Interface substitutions in a minibinder against a DUF2116 family Zn-ribbon protein

Target, a DUF2116 family Zn-ribbon domain-containing protein from a Bacteroidales bacterium: MGYDKNIRKMPVCLECGNRIRYGRTDKKFCCEDCRTKHHNDLARAGRSFRNKVIAIINRNYEILDGILRMGMDSADLVDLSALGFAPGMVTSYRHIGKHDVFTCYDIKYIMTKTRIYSIVKINNLSVNLQIKTEMKDQ

Starting binder, 67 residues: SDEKKRQLEILKKYRKKNPGLNSYPDGFDEERQLLYMKDKNSDTVYVVDADGNIIEEISLEEFEKLQ

Backbone model:
């Protein structure tokens, strides 16, 4: 195994940080174990982030469900924010007529700058089917 | 309504004081201004006063007798 004086400076392993001693200058890992660990760690980090996003959406759902259980169909965003509501974390959005219509799982609502209105649980049909039916009944 | 607004204020205070409890509102005593919060993981119902304080814990069976 000879040392080539013309070899470009070799990179460091992305996982362990040791300089890669042999191979192509675009090699990313010193060994298979480092490559596998690095990819597994990236996959784990990705799942952790998605779970955090889902948890925020779930908290929004619990807040909206609590509002409904109290017999309300509207609330100020100030009050919702005090309960931990995150207005941008939705499962769907559609602009229909003059309204911004959102869902959080099976709860549909209309949101303005200061309030949410018309909070309702929908059957396990798609949000688009429920919205279309409501607009035809107008 | 004013009464729904009052319930919401109690809920906000309760949630701030008890962030680790997994519960939902399931009844309100208008005369005594008490909010009932059902624990999701047990048969416990928290009786919550106007300041958001849990003043009593009752069983779900006992709560249902009050309804």
């Amino acid at each position: 195994m000879g040392y080539d004086k013309n070899i470009r400076k070799m990179p460091v392993c992305l996982e362990c940080g040791n300089r890669i001693r042999y191979g192509r200058t675009d090699k990313k890992f010193c060994c298979e174990d480092c490559r596998t660990k690095h990819h597994n760690d990236l996959a784990r980090a990705g799942r952790s982030f998605r779970n955090k996003v889902i948890a925020i959406i779930n908290r929004n759902y619990e807040i909206l469900d609590g509002i409904l259980r109290m017999g309300m169909d509207s609330a100020d965003l100030v009050d919702l924010s005090a309960l931990g509501f995150a207005p941008g974390m939705v499962t769907s959005y559609r602009h229909i007529g003059k309204h911004d219509v959102f869902t959080c799982y099976d709860i549909k609502y209309i949101m303005t700058k200061t309030r949410i209105y018309s909070i309702v649980k929908i059957n396990n049909l798609s949000v688009n089917l429920q919205i279309k039916t409501e607009m035809k009944d107008q | 309504s004013d009464e729904k607004k009052r319930q919401l204020e109690i809920l906000k205070k309760y949630r701030k004081k008890n962030p680790g409890l997994n519960s939902y509102p399931d009844g309100f005593d208008e005369e005594r201004q008490l909010l009932y919060m059902k624990d999701k993981n047990s048969d416990t119902v928290y009786v919550v006063d106007a300041d958001g304080n849990i003043i009593e814990e009752i069983s779900l069976e006992e709560f249902e007798k009050l309804q």

The site on the target was mostly helical, with nonpolar residues (M70, M72, A82, L83) lying among charged ones (E62, R69, D76, D79). The binder's first helix faced target residues from M70 to L83, its first strand crossed G66 and R69, and a loop reached E62. All structures and binding changes were predicted by computation, and none was measured. Each round modified the parent, meaning the best design so far. Substitutions are always in the binder, and every residue named here from 59 upward is the target's.

Round 1. K4N, Q7Y and P25Q were combined. In the helix, K4 had hydrogen-bonded to the target M70 backbone and touched M72, while Q7 grazed M70. P25, in the first strand, had rested on G66 and M70. The set likely disfavored complex formation severely and was dropped. No reliable pose emerged, and the loss could not be assigned to one substitution.

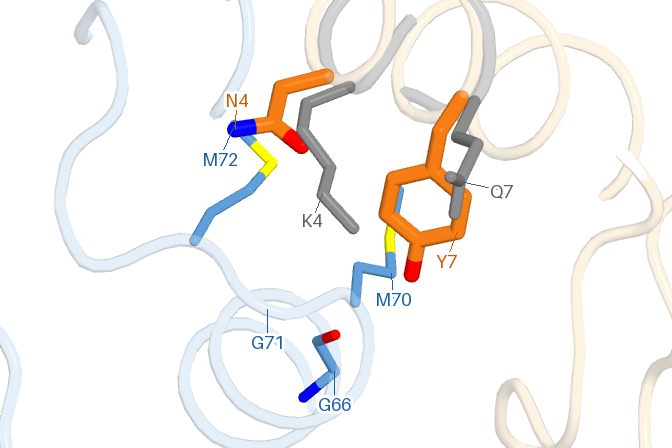
K4N and Q7Y laid onto the parent's pose near target M70 and M72, with old side chains gray, new ones orange and target residues blue. The close-ups each come from a single predicted structure, whose polar contacts are dashed; the text goes by what most predictions agree on, which may be fewer bonds.

Round 2. K40L replaced the loop lysine that formed a salt bridge with target E62. The variant was predicted to bind far worse, so K40 stayed. The binder could not be placed with confidence, suggesting that this charge pair, which leucine cannot form, helped anchor it.

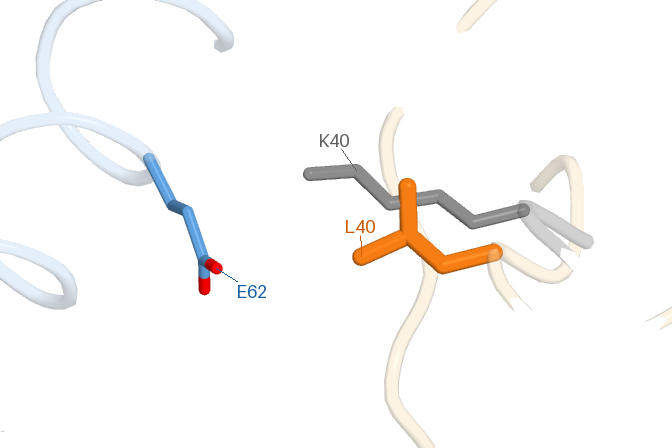
K40L beside target E62.

Round 3. K12W replaced a helix lysine that paired with target D79 and lay against A82 and L83. Per the model, it probably lowered affinity sharply, and it was discarded. No dependable complex was obtained. Tryptophan removed the complementary charge and may also have been too bulky.

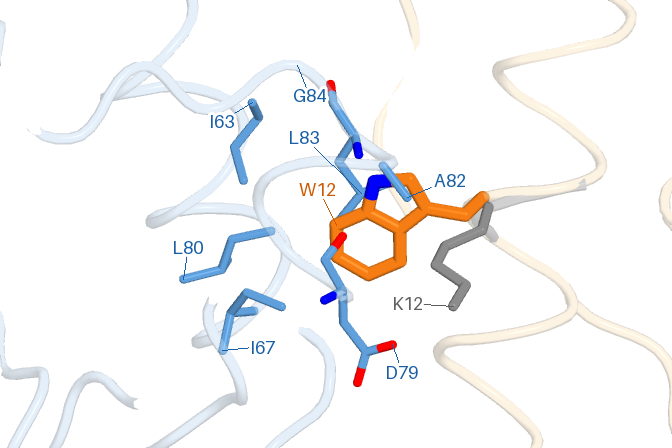
K12W laid onto the parent's pose near target D79, A82 and L83.

Round 4. K5E, Q7E and Y24D introduced acidic side chains. K5 had formed a salt bridge with target D76, Q7 had grazed M70, and Y24 had leaned on R69. The predicted verdict was a greatly impaired binder, and the parent stood. The pose was uncertain. Repulsion from the site's acidic residues was plausible, although no substitution was isolated.

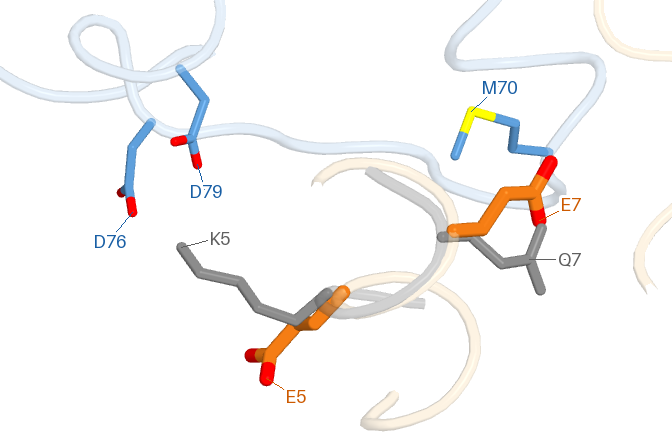
K5E and Q7E laid onto the parent's pose near target M70, D76 and D79.

Round 5. Q7K, R15Y and P25A altered residues that had, respectively, grazed target M70, touched L83, and covered G66 and M70. Their computed effect was to strengthen binding, and all three entered the parent. K7 lay against M70 and M72 and took over the hydrogen bond to the M70 backbone from K4, which now engaged target D73 and S74. Y15 and A25 kept their predecessors' partners, while L8 lost contact with M70. The wider polar network may have helped, but credit belonged to the set.

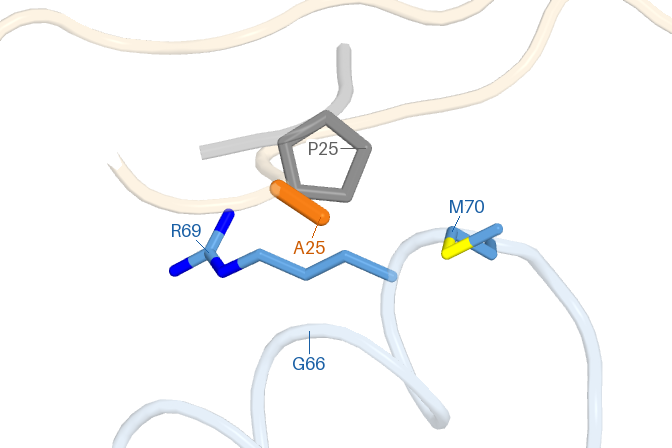
P25A beside target G66, R69 and M70.

Round 6. K7G, D26K and L35V came next. K7 had held target M70 and M72, D26 in the first strand had paired with R69, and L35 in the second strand had touched M70. The interface was expected to become weaker, and the set was dropped. G7 scarcely reached M70, K26 made a backbone hydrogen bond to R69, and V35 still met M70. K4 also lost M72, D73 and S74, so a looser hold by the start of the helix was one possible cause.

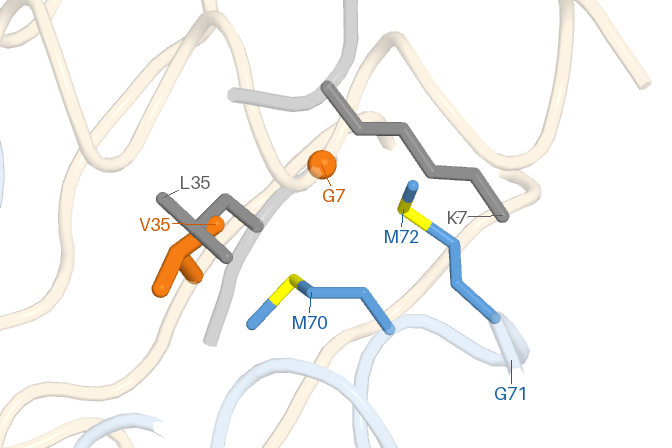
K7G and L35V near target M70, G71 and M72.

Round 7. K7E, L11A and A25I changed the lysine bonded to the target M70 backbone, a helix leucine on L83, and the alanine on G66 and M70. Together they likely disfavored complex formation strongly and were not kept. No convincing pose remained. Glutamate cannot donate lysine's hydrogen bond, alanine offers less nonpolar surface, and isoleucine may have crowded G66.

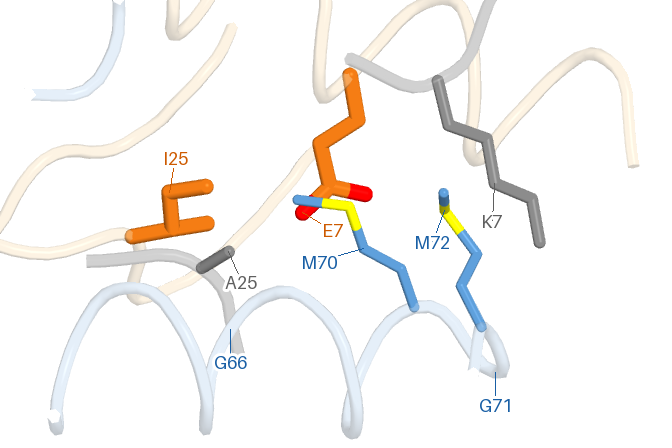
A25I and K7E near target G66, M70 and M72.

Round 8. L35W enlarged the second-strand residue touching target M70. The variant was modelled as binding far worse, and L35 was retained. Its placement was unresolved, perhaps because the rigid indole did not fit the space that leucine filled.

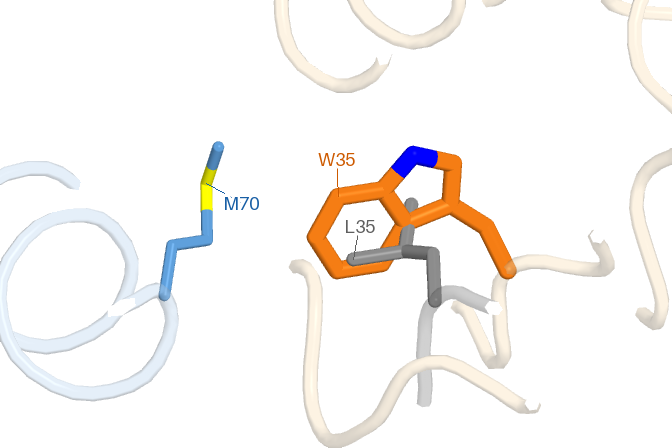
L35W beside target M70.

Round 9. A25D, F28Y and L35I altered strand residues that all contacted target M70, with A25 also against G66. Per the model, affinity probably fell steeply, and the parent was unchanged. No trustworthy pose was found. Added polarity around the methionine, or the different branching of isoleucine, could have disturbed this nonpolar cluster.

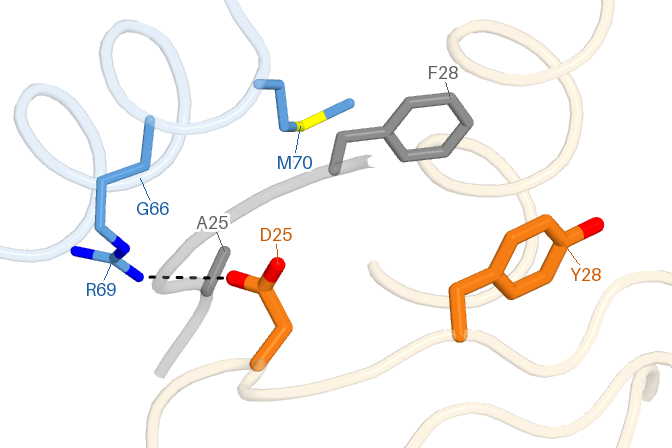
A25D and F28Y near target G66, R69 and M70.

Round 10. L35F exchanged the leucine against target M70 for phenylalanine. The computed verdict was a severely impaired binder, which was set aside. As with tryptophan, the complex was poorly defined, suggesting that hydrophobicity was not enough and that aromatic rings fitted badly here.

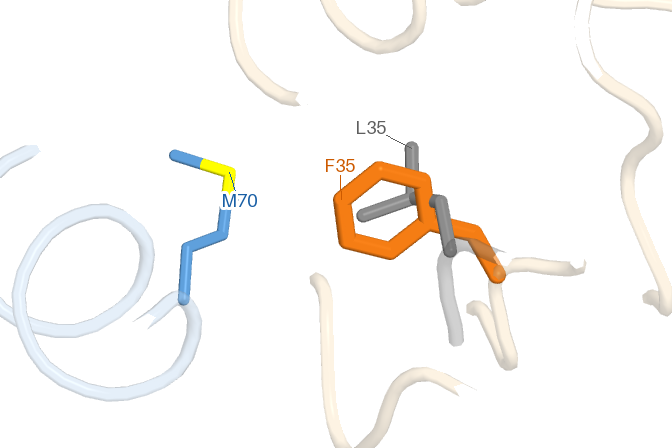
L35F beside target M70.

Round 11. K7Q, D26N and M37A were made together. K7 had bonded to the target M70 backbone and D26 had paired with R69, whereas M37 had no consistent partner on the target. Their predicted effect was to weaken binding greatly, and none was kept. Q7 only brushed M70 and M72, N26 hydrogen-bonded to R69, and A37 remained out of steady contact. Losing the K7 interactions may have mattered, as might a change in the binder's own packing around position 37.

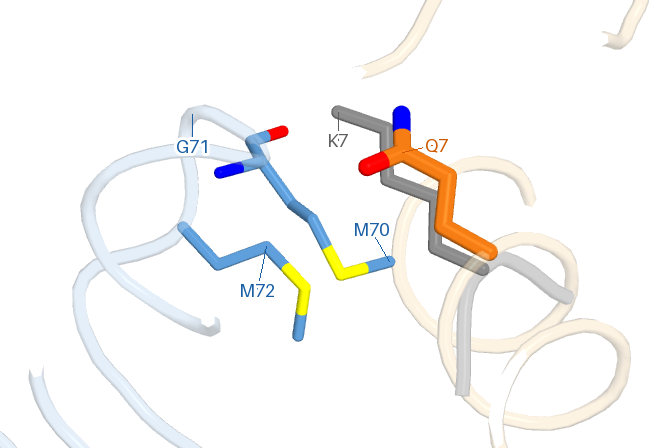
K7Q near target M70, G71 and M72.

Round 12. K7R, L11M and Y15I changed the lysine on target M70 and M72 and two helix residues on L83. The interface was expected to become much weaker, so the parent stood. R7 preserved the backbone hydrogen bond and the M72 contact, and M11 still met L83, but I15 hardly reached it. Thinner coverage of L83 and M70 possibly contributed, though the contact changes were modest for so large a loss.

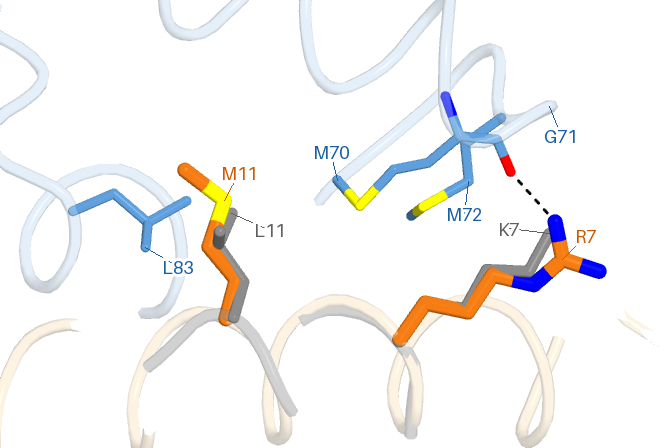
K7R and L11M near target M70, M72 and L83.

Round 13. Y24Q replaced a first-strand tyrosine that had no persistent target contact in this parent. It likely favored complex formation and was carried forward. Q24 lay against target E62 and hydrogen-bonded to its backbone and to D65, while L11 gained contact with M70. The flexible amide apparently suited this acidic stretch better than the ring had.

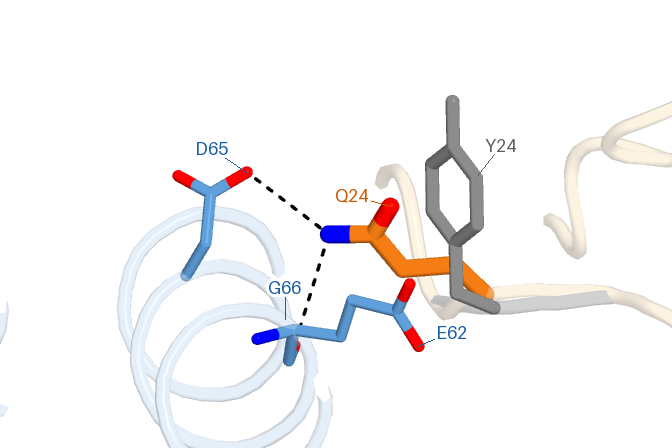
Y24Q near target E62, D65 and G66.

Round 14. K4G removed a side chain that touched target M72, paired with D73 and hydrogen-bonded to S74. The variant was predicted to bind about as well as the parent and was not adopted. G4 merely skimmed M72, and L11 lost M70. The K4 contacts therefore seemed to add little, as is common for exposed polar pairs.

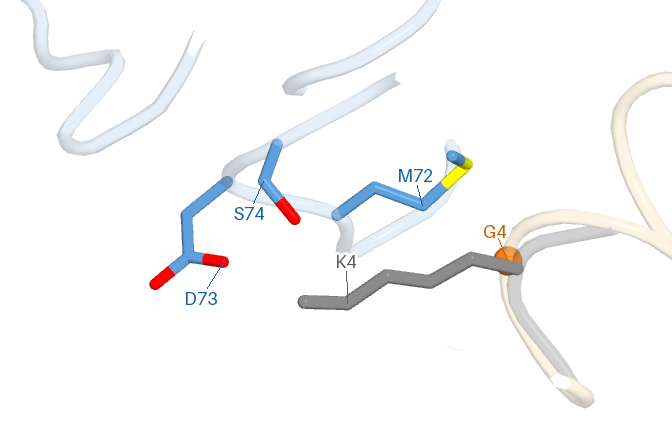
K4G near target M72, D73 and S74.

Round 15. K5Y, Y15W and D26E were combined. K5 had formed salt bridges with target D76 and D79, Y15 had rested on L83, and D26 had paired with R69. Per the model, the set probably lowered affinity greatly, and it was dropped. E26 kept the salt bridge, but Y5 found no lasting partner, W15 only grazed R59, and Q24 lost its hydrogen bonds. The cost plausibly came from several places at once.

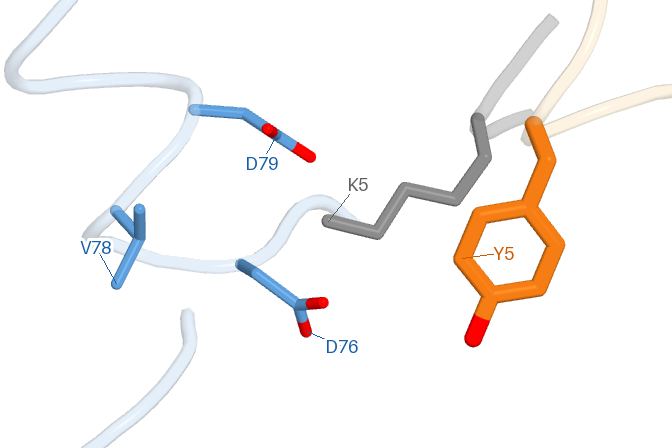
K5Y near target D76, V78 and D79.

Round 16. D26I replaced the aspartate paired with target R69. The predicted verdict was a roughly equivalent binder, and the parent was retained. I26 lay against R69, so nonpolar contact with the arginine's long side chain may have offset the lost salt bridge.

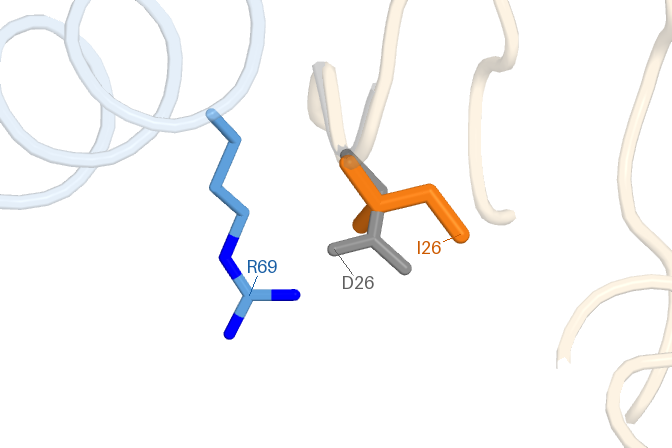
D26I beside target R69.

Round 17. K4N, L11Y and D26I changed residues that had engaged target M72, D73 and S74 (K4), M70 and L83 (L11), and R69 (D26). Their computed effect was to strengthen binding, and the variant became the parent. N4 kept only M72, Y11 spanned M70 and L83, and I26 rested on R69. K12 and Y15 gained contact with A82, while K7 lost its packing against M70. Since K4G and D26I had each been neutral, better filling by Y11 was a reasonable inference, but L11Y was not tested alone.

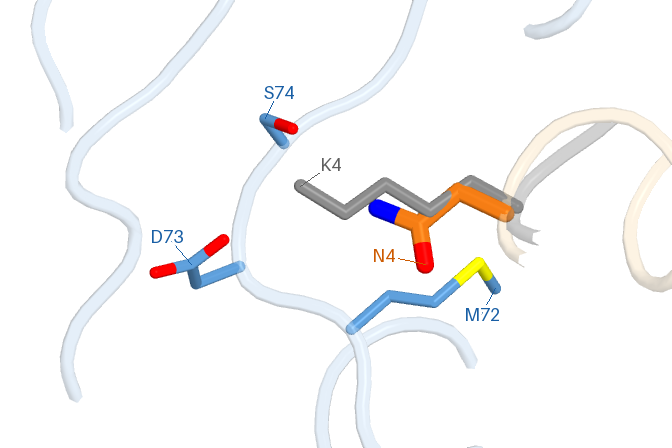
K4N near target M72, D73 and S74.

Round 18. K5Y, E9K and A25M altered the lysine paired with target D76 and D79, a helix glutamate close to the like-charged D79, and the alanine on G66 and M70. They likely disfavored complex formation heavily and were discarded. The binder adopted a different pose, with Y5 on D79, A82 and L83, and K9 just reaching L83. M25 touched M70 and bonded to R69 backbone to backbone. Lost salt bridges or added bulk at position 25 may have driven the shift, masking any benefit of E9K.

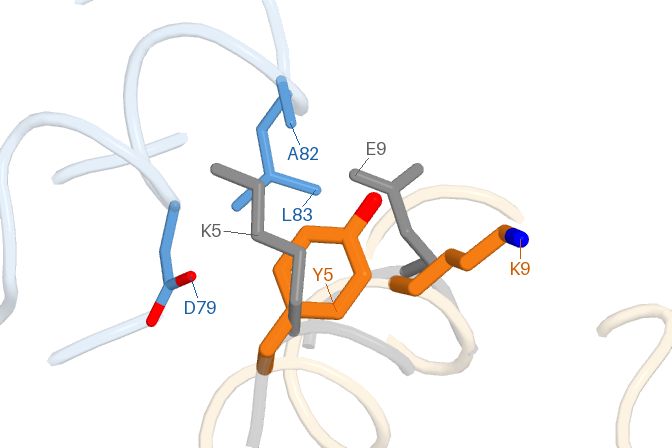
K5Y and E9K near target D79, A82 and L83, with the parent laid onto the new pose.

Round 19. N4R, L8K and L35Q changed residues touching target M72 (N4), M72, A75 and D79 (L8), and M70 (L35). The interface was expected to become far weaker, and the parent was kept. No credible pose resulted, possibly because polar side chains had replaced two leucines facing largely nonpolar surface.

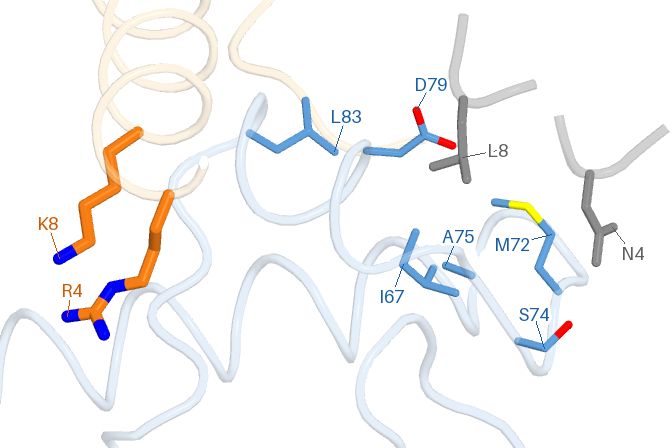
L8K and N4R laid onto the parent's pose near target M72, A75 and D79.

The best design came from round 17. It carried K4N, Q7K, L11Y, R15Y, Y24Q, P25A and D26I, had a confidently modelled interface, and was predicted to bind far better than the starting binder.

Final sequence: SDENKRKLEIYKKYYKKNPGLNSQAIGFDEERQLLYMKDKNSDTVYVVDADGNIIEEISLEEFEKLQ

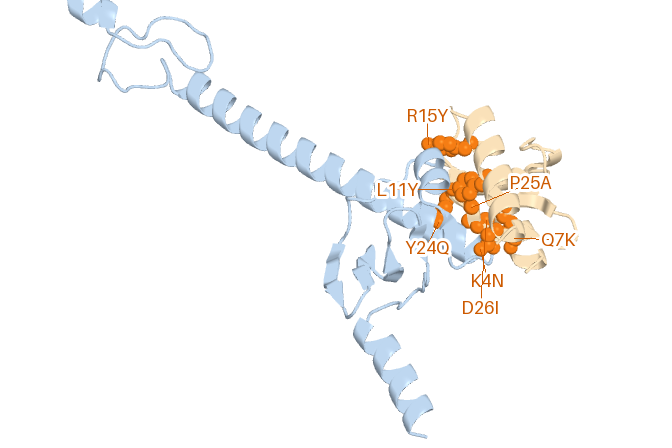
The final complex, with the target pale blue, the binder pale orange and side chains that differ from the start shown as orange spheres.

Overall, the predictions favored a nonpolar center covering target M70, M72 and L83, supplied by binder L8, Y11 and Y15 in the helix and A25, F28 and L35 in the strands. Leucine was preferred at position 35, where both aromatic replacements were very costly on their own. A small residue appeared to suit position 25, opposite target G66, although that evidence came only from combined substitutions.

Around this center, the predictions favored complementary polar groups: binder K40 against target E62, K12 against D79, and Q24 against E62 and D65, each supported by a single substitution. Combined substitutions also pointed to lysine at position 5, for target D76 and D79, and at position 7, for the M70 backbone. Positions 4 and 26 were more tolerant and gave up salt bridges at no evident predicted cost. The models argued against removing the other interface lysines, placing aromatic rings at position 35 and, less certainly, enlarging position 25 or putting polar side chains in place of L8, A25 or L35.